# Refining an antibody against glucosamine 6-phosphate N-acetyltransferase

A glutamine on one helix of this arthropod glucosamine 6-phosphate N-acetyltransferase offered an antibody a polar foothold beside a stretch of leucines and isoleucines. The starting Fv placed its heavy chain around that glutamine and its light chain farther along the helix.

Target: MTFSINDYHKGYLNLLSQLTKVGDVSEEKFKETFEEMKSCKNRYFVTVIEDLSTNQVIATATLAVEKKFIHSAGLRGRLEDVVVNNDYRGKQLGKLVVIAIRLLAEQIGCYKITLDCKDKMVKFYKQFGFACETGNNNMMTIRFHE

Starting Fv: VH: EVQLQESGPSLVKPSQTLSLTCSVTGDTVTLGARSWIRKFPGNKLEYMGYINYRGQTYYHPSLKSRISITRDTSKNQYYLQLNSVTTEDTATYYCASNLTVVWGAGTTVTVSS VL: DIVLTQSPATLSVTPGDSVSLSCRASQSVLLALHWYQQKSHESPRLLIKYAILRDSGIPSRFSGSGSGTDFTLSINSVETEDFGMYFCQQLVEKPNTFGGGTKLEIK

Co-folded model of the target and the binder:
Amino acid sequence: MTFSINDYHKGYLNLLSQLTKVGDVSEEKFKETFEEMKSCKNRYFVTVIEDLSTNQVIATATLAVEKKFIHSAGLRGRLEDVVVNNDYRGKQLGKLVVIAIRLLAEQIGCYKITLDCKDKMVKFYKQFGFACETGNNNMMTIRFHE
Amino acid sequence: EVQLQESGPSLVKPSQTLSLTCSVTGDTVTLGARSWIRKFPGNKLEYMGYINYRGQTYYHPSLKSRISITRDTSKNQYYLQLNSVTTEDTATYYCASNLTVVWGAGTTVTVSS
Amino acid sequence: DIVLTQSPATLSVTPGDSVSLSCRASQSVLLALHWYQQKSHESPRLLIKYAILRDSGIPSRFSGSGSGTDFTLSINSVETEDFGMYFCQQLVEKPNTFGGGTKLEIK
């Protein structure tokens, strides 16, 4: 299912809060952010799965696409914000959204797609063809805010 | 809503080049590739190849020596060219969106003397 | 190439029957498998994407299950408009091959 502005009312932000801190995002701020993301042609691809019996978003993943000068002015993808509603675990929804994003990245022509994950998730992502690049797999962080 | 429509000749002679056009309407921003698929008599479907958003192509190995998929983004059109056709190329030809979610109506091409 | 084997080749049923159509892959395709319906003189219509997700506007009597190599399309209480050809397609590897189809016909 394609991400829409109405997903605010289908619990999209509450779903994301199961992954990390969302904070206070009003409907107006959500709409502004949504329109800004949409205005960036071919940059943000948010996939959502909705349970039609409850009209709630129950799984999501995002492909963020970066234009580069390297790789012949290539496109680099990042897999971000993968989350499945805790009450819907065991239904392969995590696998589904990751496969959908991988196929999308290939179809767009990304020269690679990358992600960051906790150690316990490495095995999960390897089943889709991701690999840890020995010697080049460090995540380094500076945090500027709480 | 994305709509796809194939156009081209319905009859082509053996050894000639089959040329088809896919016209896309309703959405000029696409998530990915445009594919060509054909259905033979007897209901067998063959994925022929694609051209993606970046202009990169993929061709089925059995067709690689004779197939070309190109596009004109200013006209929002995609093209199939199949050289040196034989009666074995008689089929209904479809263009389809990325990941084959949306299909054109199809165009039947007969290769006959 | 990944081979998709659909069975049975033909399935004859009475409206109201519930049926299951099989698609088996020669190697794992994960969940990257779509199901299509094709009626006479029409283009293929996507029913199920990623093995389990119903496409928009598809009646709830259609459902998909499976992963890896064994997949099933189920139709609860077949309706007269459901007769036609059904195809599976894998999308994990190029070429994105199709199964040979199952013909669903009236008994």

All structures and binding outcomes here were predicted by computer, not measured. Antibody residues carry H: or L: for the heavy or light chain, and target residues have no prefix; numbering runs sequentially along each chain rather than following an antibody scheme.

Each candidate made two changes to the incumbent, the best design so far, so neither change alone could be credited with the outcome.

## The hydrophobic helix face and the first loops

The first candidate combined L:Leu30Phe and L:Leu31Pro in CDR-L1. L:Leu30 had packed on Ile99 and Phe128, and L:Leu31 on Gln92, Lys95 and Leu96. The pair was predicted to be harmless but no better, leaving the incumbent in place. Phenylalanine turned to Gln92 while proline covered Lys95, Leu96 and Ile99, perhaps compensating for packing lost elsewhere.

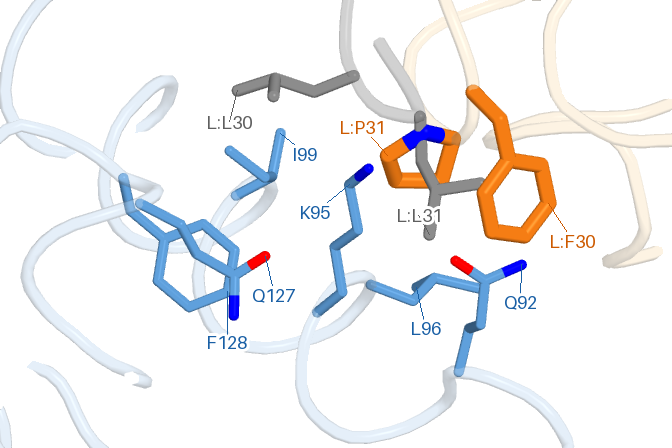
L:Leu30Phe and L:Leu31Pro near Gln92, Leu96, Ile99 and Phe128, with old side chains in gray, new ones in orange and target residues in blue. Here and below, any dashes link polar atoms that lie close in one sampled model; the text goes by what most predictions agree on, which may be fewer bonds.

L:Leu30Phe was next paired with H:Ala33Glu, at a CDR-H1 alanine whose backbone hydrogen-bonded to Gln107. This combination was predicted to be harmful. Phenylalanine kept the leucine's partners and added Gln127, but the glutamate lay close to Glu106. Repulsion between the two acids was the likely cost.

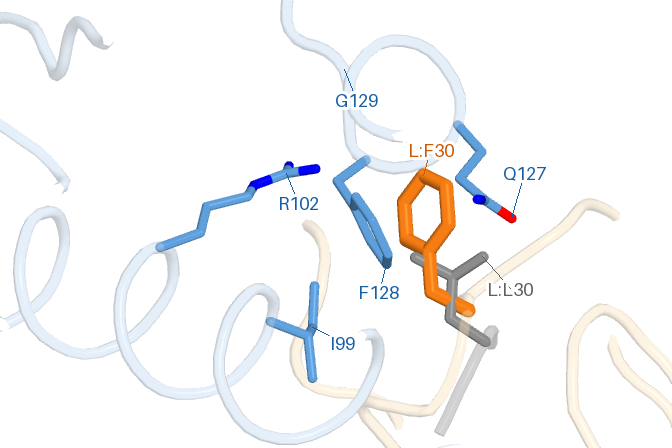
L:Leu30Phe beside Ile99, Gln127 and Phe128.

H:Leu31Met and L:Tyr50Met replaced a leucine resting on Phe45 and Leu104 and a CDR-L2 tyrosine covering Leu96, Ile99 and Ala100. The prediction marked them as harmful. H:Met31 only grazed Asn42, L:Met50 traded Ala100 for Leu103, and H:Leu99 lost its packing. A flexible chain may have supported this interface less well than a flat ring.

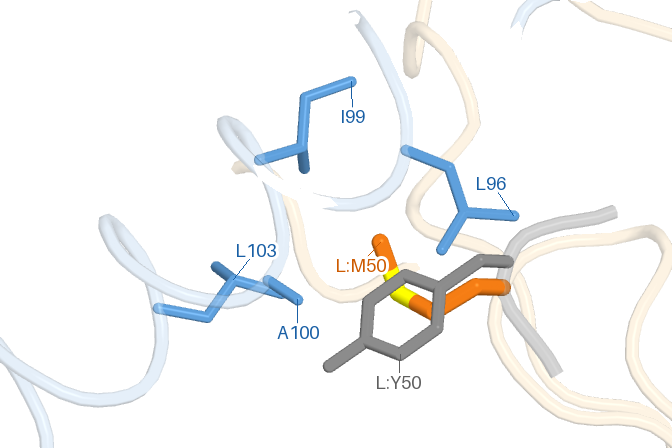
L:Tyr50Met against Leu96, Ile99, Ala100 and Leu103.

H:Leu31Phe altered the same heavy-chain leucine, alongside H:Gly32Arg, where glycine had scarcely reached Gln107. These changes were predicted to be harmless, with no gain worth keeping. Phenylalanine merely brushed Asn42 and arginine found no stable partner, suggesting that the original contacts with Phe45 and Leu104 were dispensable.

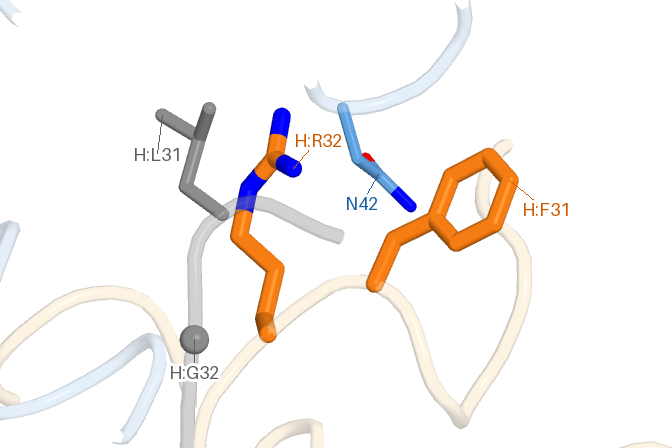
H:Leu31Phe and H:Gly32Arg near Asn42, with the old binder laid onto the new pose.

## Around Gln107 and Glu106

H:Tyr53Gly removed a CDR-H2 ring that packed on and hydrogen-bonded to Asn42, while H:Asn98Met replaced a CDR-H3 residue barely in reach of Gln107. The predicted effect was neutral, so the incumbent stayed. Methionine packed on Gln107, and the backbones of H:Gly53 and H:Leu99 bonded to it, possibly offsetting the lost contacts.

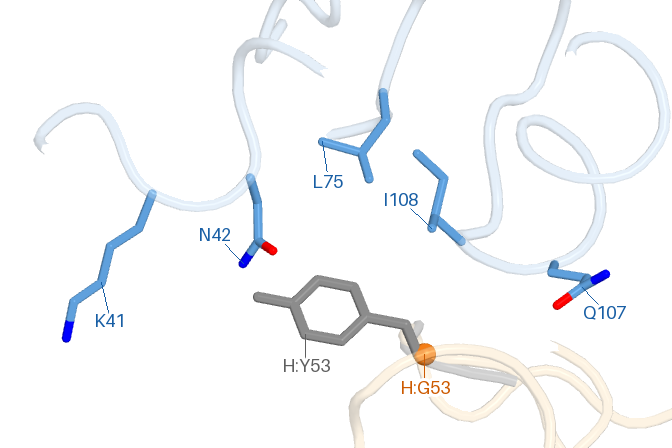
H:Tyr53Gly near Asn42, Leu75, Gln107 and Ile108.

H:Asn52Arg came with L:Tyr50Asp. The asparagine had lightly touched the stretch from Glu106 to Gly109, and the tyrosine lay over Leu96, Ile99 and Ala100. This candidate was predicted to be very harmful, and its position on the target could not be modelled reliably. Aspartate would be costly to bury on a hydrophobic patch, and arginine may have crowded the helix end.

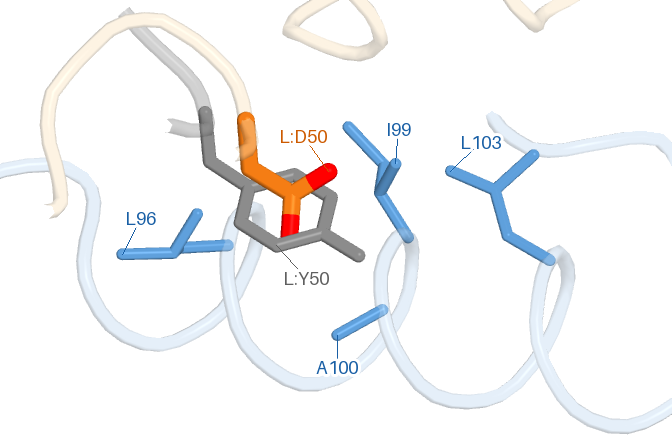
L:Tyr50Asp with Leu96, Ile99, Ala100 and Leu103.

H:Gly32Tyr and L:Asn96Tyr put rings where glycine had skimmed Gln107 and a CDR-L3 asparagine had made no lasting contact. Predicted to be helpful, both were carried into a new incumbent. H:Tyr32 packed on Phe45, Leu104 and Gln107, while L:Tyr96 hydrogen-bonded to Glu106. H:Tyr50 also bonded to Glu106, and H:Asn52 to its backbone. The gain plausibly came from covering hydrophobic surface and giving the acid several partners.

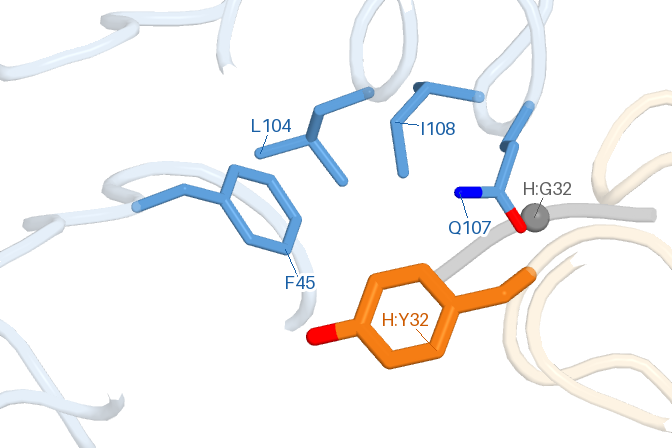
H:Gly32Tyr among Phe45, Leu104, Gln107 and Ile108.

On that background came H:Leu31Val and L:Val92Gln. The leucine now only grazed Asn42, and the CDR-L3 valine bonded to Arg102 through its backbone. The pair was predicted to be helpful, and this candidate became the incumbent. H:Val31 settled against Asn42, Phe45 and Ile108, L:Gln92 hydrogen-bonded to Arg102, and H:Leu99 regained Leu103. Compact valine may have fitted better beside the new tyrosine, while glutamine offered arginine an acceptor.

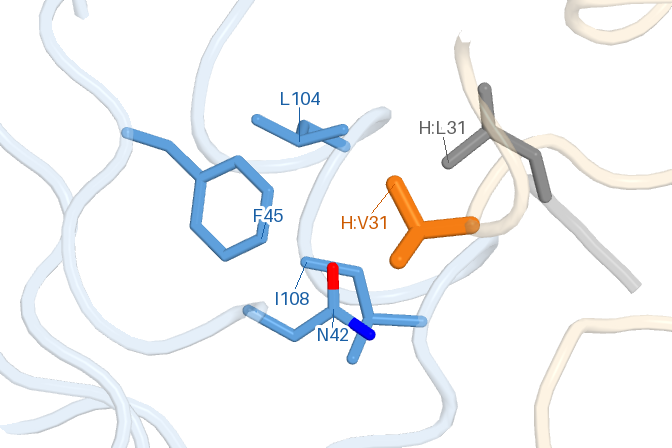
H:Leu31Val beside Asn42, Phe45, Leu104 and Ile108.

## The heavy chain at the helix end

H:Tyr32Pro and H:Tyr50Met replaced one ring packed on Leu104 and another that both packed on and bonded to Glu106. The outcome was predicted to be harmful. Proline held no steady contact, and methionine, lacking a hydroxyl, hardly touched Glu106. The bonds from H:Ala33 and H:Asn52 also vanished, suggesting that the surrounding network had loosened.

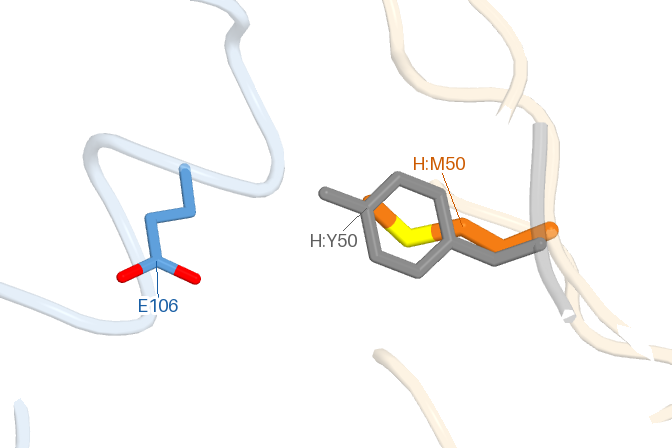
H:Tyr50Met next to Glu106.

The next candidate joined H:Arg54Ala to H:Asn98Met. The CDR-H2 arginine had bonded to the backbones of Ser72 and Ala73 and packed on Leu75 and Gly109; the asparagine by now bonded to Gln107. Together the changes were predicted to be harmful. Alanine kept Gly109 and a backbone bond to Ile108 but could not reach the Ser72 loop. Methionine packed on Glu106 and Gln107, which apparently did not repay the lost hydrogen bonds.

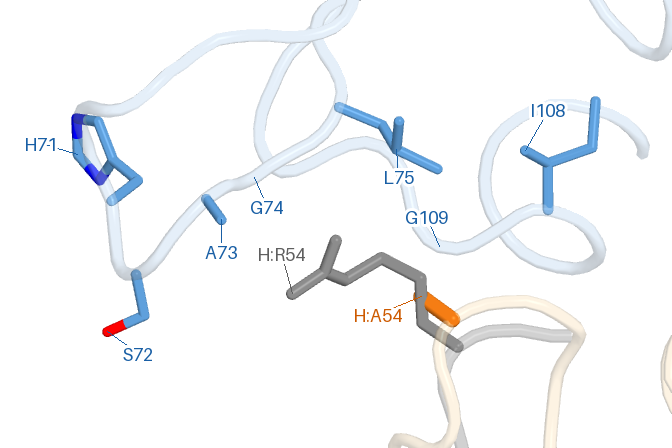
H:Arg54Ala near Ser72, Ala73, Leu75, Ile108 and Gly109.

H:Tyr32Gln again replaced the ring on Leu104, this time with H:Gln56Thr at a residue just brushing Gly109. A harmful effect was predicted. H:Gln32 barely met Gln107, threonine had no consistent partner, and H:Leu99 lost its Leu103 contact and its bond to Gln107. Like proline, glutamine probably left Leu104 poorly covered.

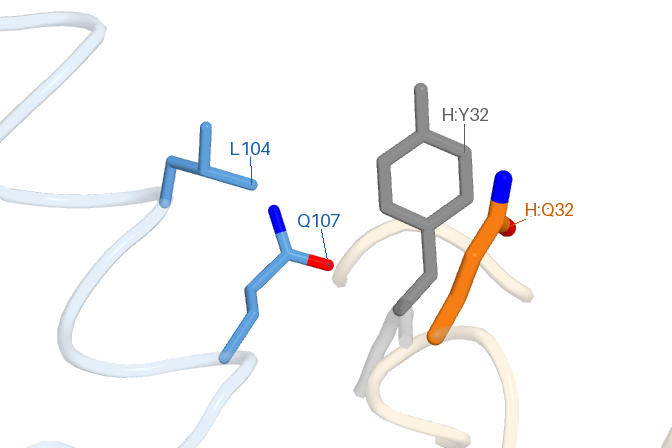
H:Tyr32Gln near Leu104 and Gln107.

## Both chains along the helix

H:Leu99Trp enlarged a CDR-H3 leucine that packed on Leu103 and Gln107 and bonded to the latter through its backbone. It came with L:Tyr50His, where tyrosine spanned Leu96, Ile99, Ala100 and Leu103. The pair was predicted to be severely harmful. Tryptophan shifted to Leu104, histidine kept only Leu96 and Ala100, and H:Ala33 and H:Asn52 lost their bonds. Excess bulk at one position and a smaller, more polar ring at the other may have unseated the antibody.

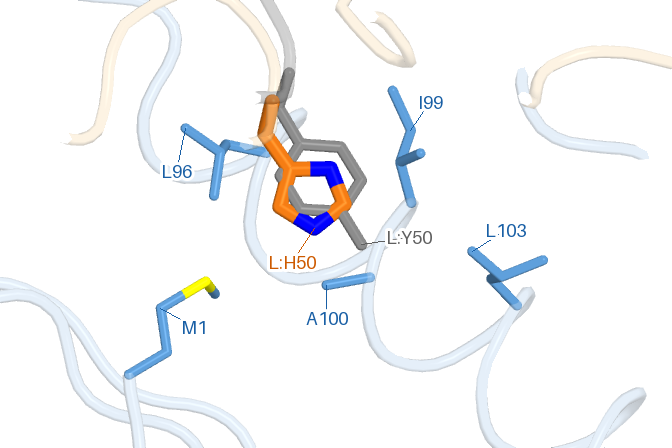
L:Tyr50His with Leu96, Ile99, Ala100 and Leu103.

H:Ala33Gln lengthened the alanine that packed on and bonded to Gln107, and L:Leu31Ile reshaped the leucine on Gln92, Lys95 and Leu96. These too were predicted to be strongly harmful. Both new residues kept their partners, but H:Val31 lost all its packing. Glutamine may have displaced CDR-H1, although the contacts did not fully explain so large a drop.

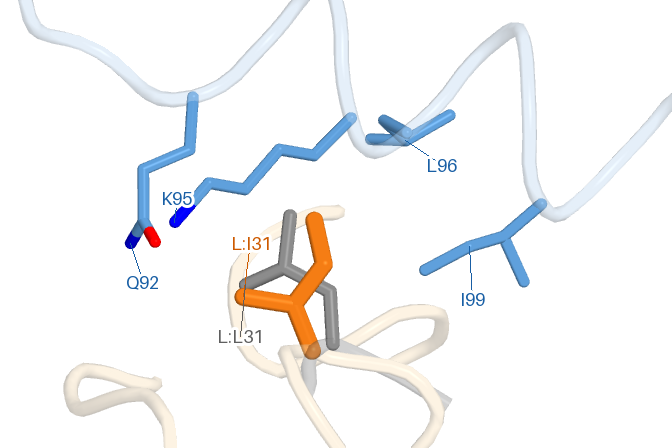
L:Leu31Ile against Gln92, Lys95, Leu96 and Ile99.

H:Asn98Leu and L:Leu30Gly altered the asparagine bonded to Gln107 and the leucine on Ile99 and Phe128. The prediction was again very harmful. H:Leu98 scarcely touched Gln107, glycine made no stable contact, and L:Gln92 lost its bond to Arg102. Giving up polar and hydrophobic contacts in separate places probably compounded the damage.

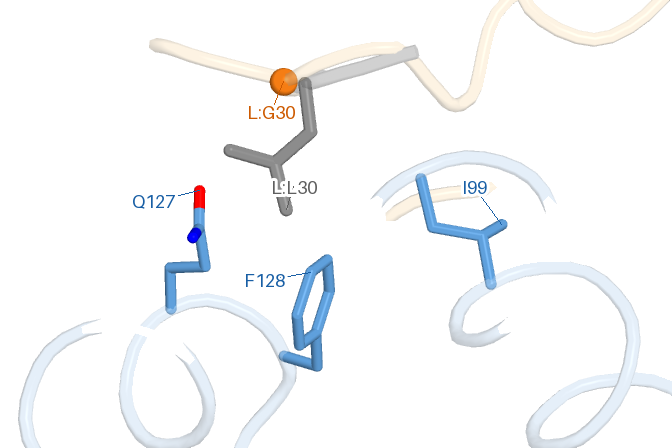
L:Leu30Gly near Ile99, Gln127 and Phe128.

H:Asn52Leu replaced an amide that bonded to the Glu106 backbone and packed on Gln107, while L:Leu53Ile changed a CDR-L2 contact with Met1 and Leu96. This candidate was predicted to be harmful. The new residues kept only Gln107 and Leu96, respectively, and H:Tyr32 and H:Tyr53 lost contacts too. Leucine's inability to hydrogen-bond through its side chain was a likely contributor.

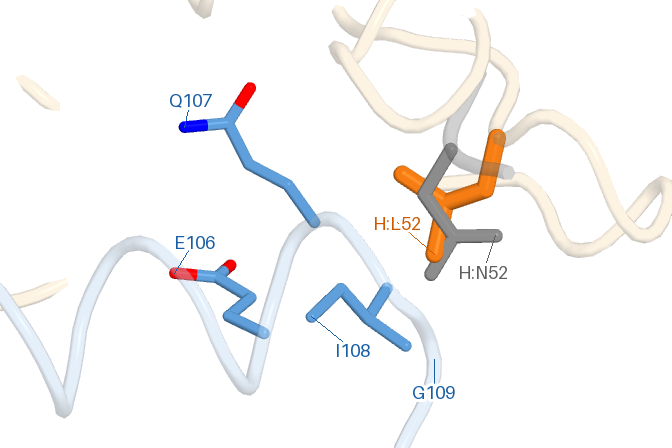
H:Asn52Leu beside Glu106, Gln107, Ile108 and Gly109.

H:Leu99Met revisited the leucine on Leu103 and Gln107, together with L:Gln92Trp at the glutamine bonded to Arg102. The pair was predicted to be harmless but did not displace the incumbent. Methionine packed on Glu106 and Gln107 and retained the backbone bond. Tryptophan lay against Arg102 and Phe128, perhaps replacing the hydrogen bond with equally useful packing.

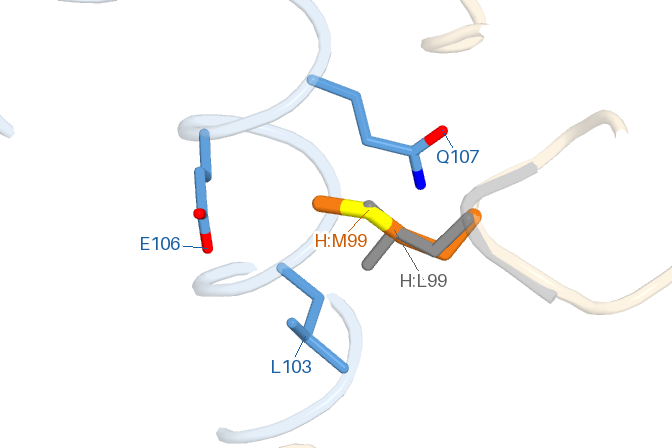
H:Leu99Met near Leu103, Glu106 and Gln107.

## The whole interface

The best design carried H:Leu31Val, H:Gly32Tyr, L:Val92Gln and L:Asn96Tyr. Its predicted binding was far better than that of the starting Fv, and its interface was modelled with confidence.

Final Fv: VH: EVQLQESGPSLVKPSQTLSLTCSVTGDTVTVYARSWIRKFPGNKLEYMGYINYRGQTYYHPSLKSRISITRDTSKNQYYLQLNSVTTEDTATYYCASNLTVVWGAGTTVTVSS VL: DIVLTQSPATLSVTPGDSVSLSCRASQSVLLALHWYQQKSHESPRLLIKYAILRDSGIPSRFSGSGSGTDFTLSINSVETEDFGMYFCQQLQEKPYTFGGGTKLEIK

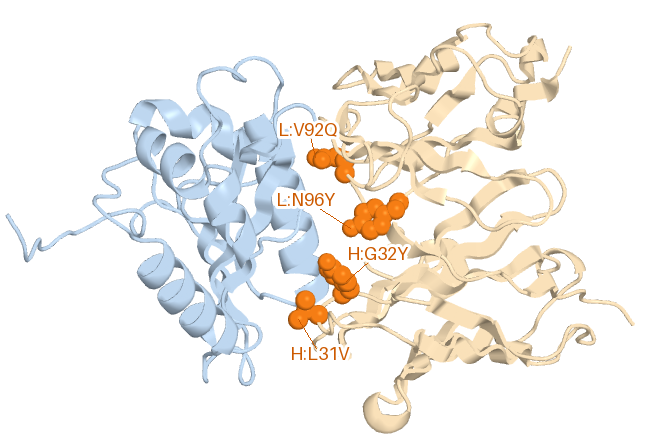
The final complex, with the target in pale blue, the binder in pale orange and side chains that differ from the start as orange spheres.

The predictions favored a close polar fit around Gln107, with small H:Ala33 and the amides of H:Asn52 and H:Asn98. Glu106 suited hydrogen-bond donors and positive charge, supplied by H:Tyr50, L:Tyr96 and a salt bridge from L:Lys94. H:Arg54 provided the reach to bond with the backbone at Ser72 and Ala73.

The nonpolar surface favored hydrophobic side chains of the right shape: L:Tyr50 across Leu96 to Leu103, H:Tyr32 on Leu104, compact H:Val31 by Phe45 and Ile108, and L:Leu30 on Ile99 and Phe128. There was some latitude for leucine or methionine at H:99 and for glutamine or tryptophan at L:92, facing Arg102.

With the caveat that changes came in pairs, the predictions argued against an acid near Glu106, larger residues at H:33 or H:52, tryptophan at H:99, stripping the side chain from H:54 or L:30, and giving up the tyrosines that covered the helix.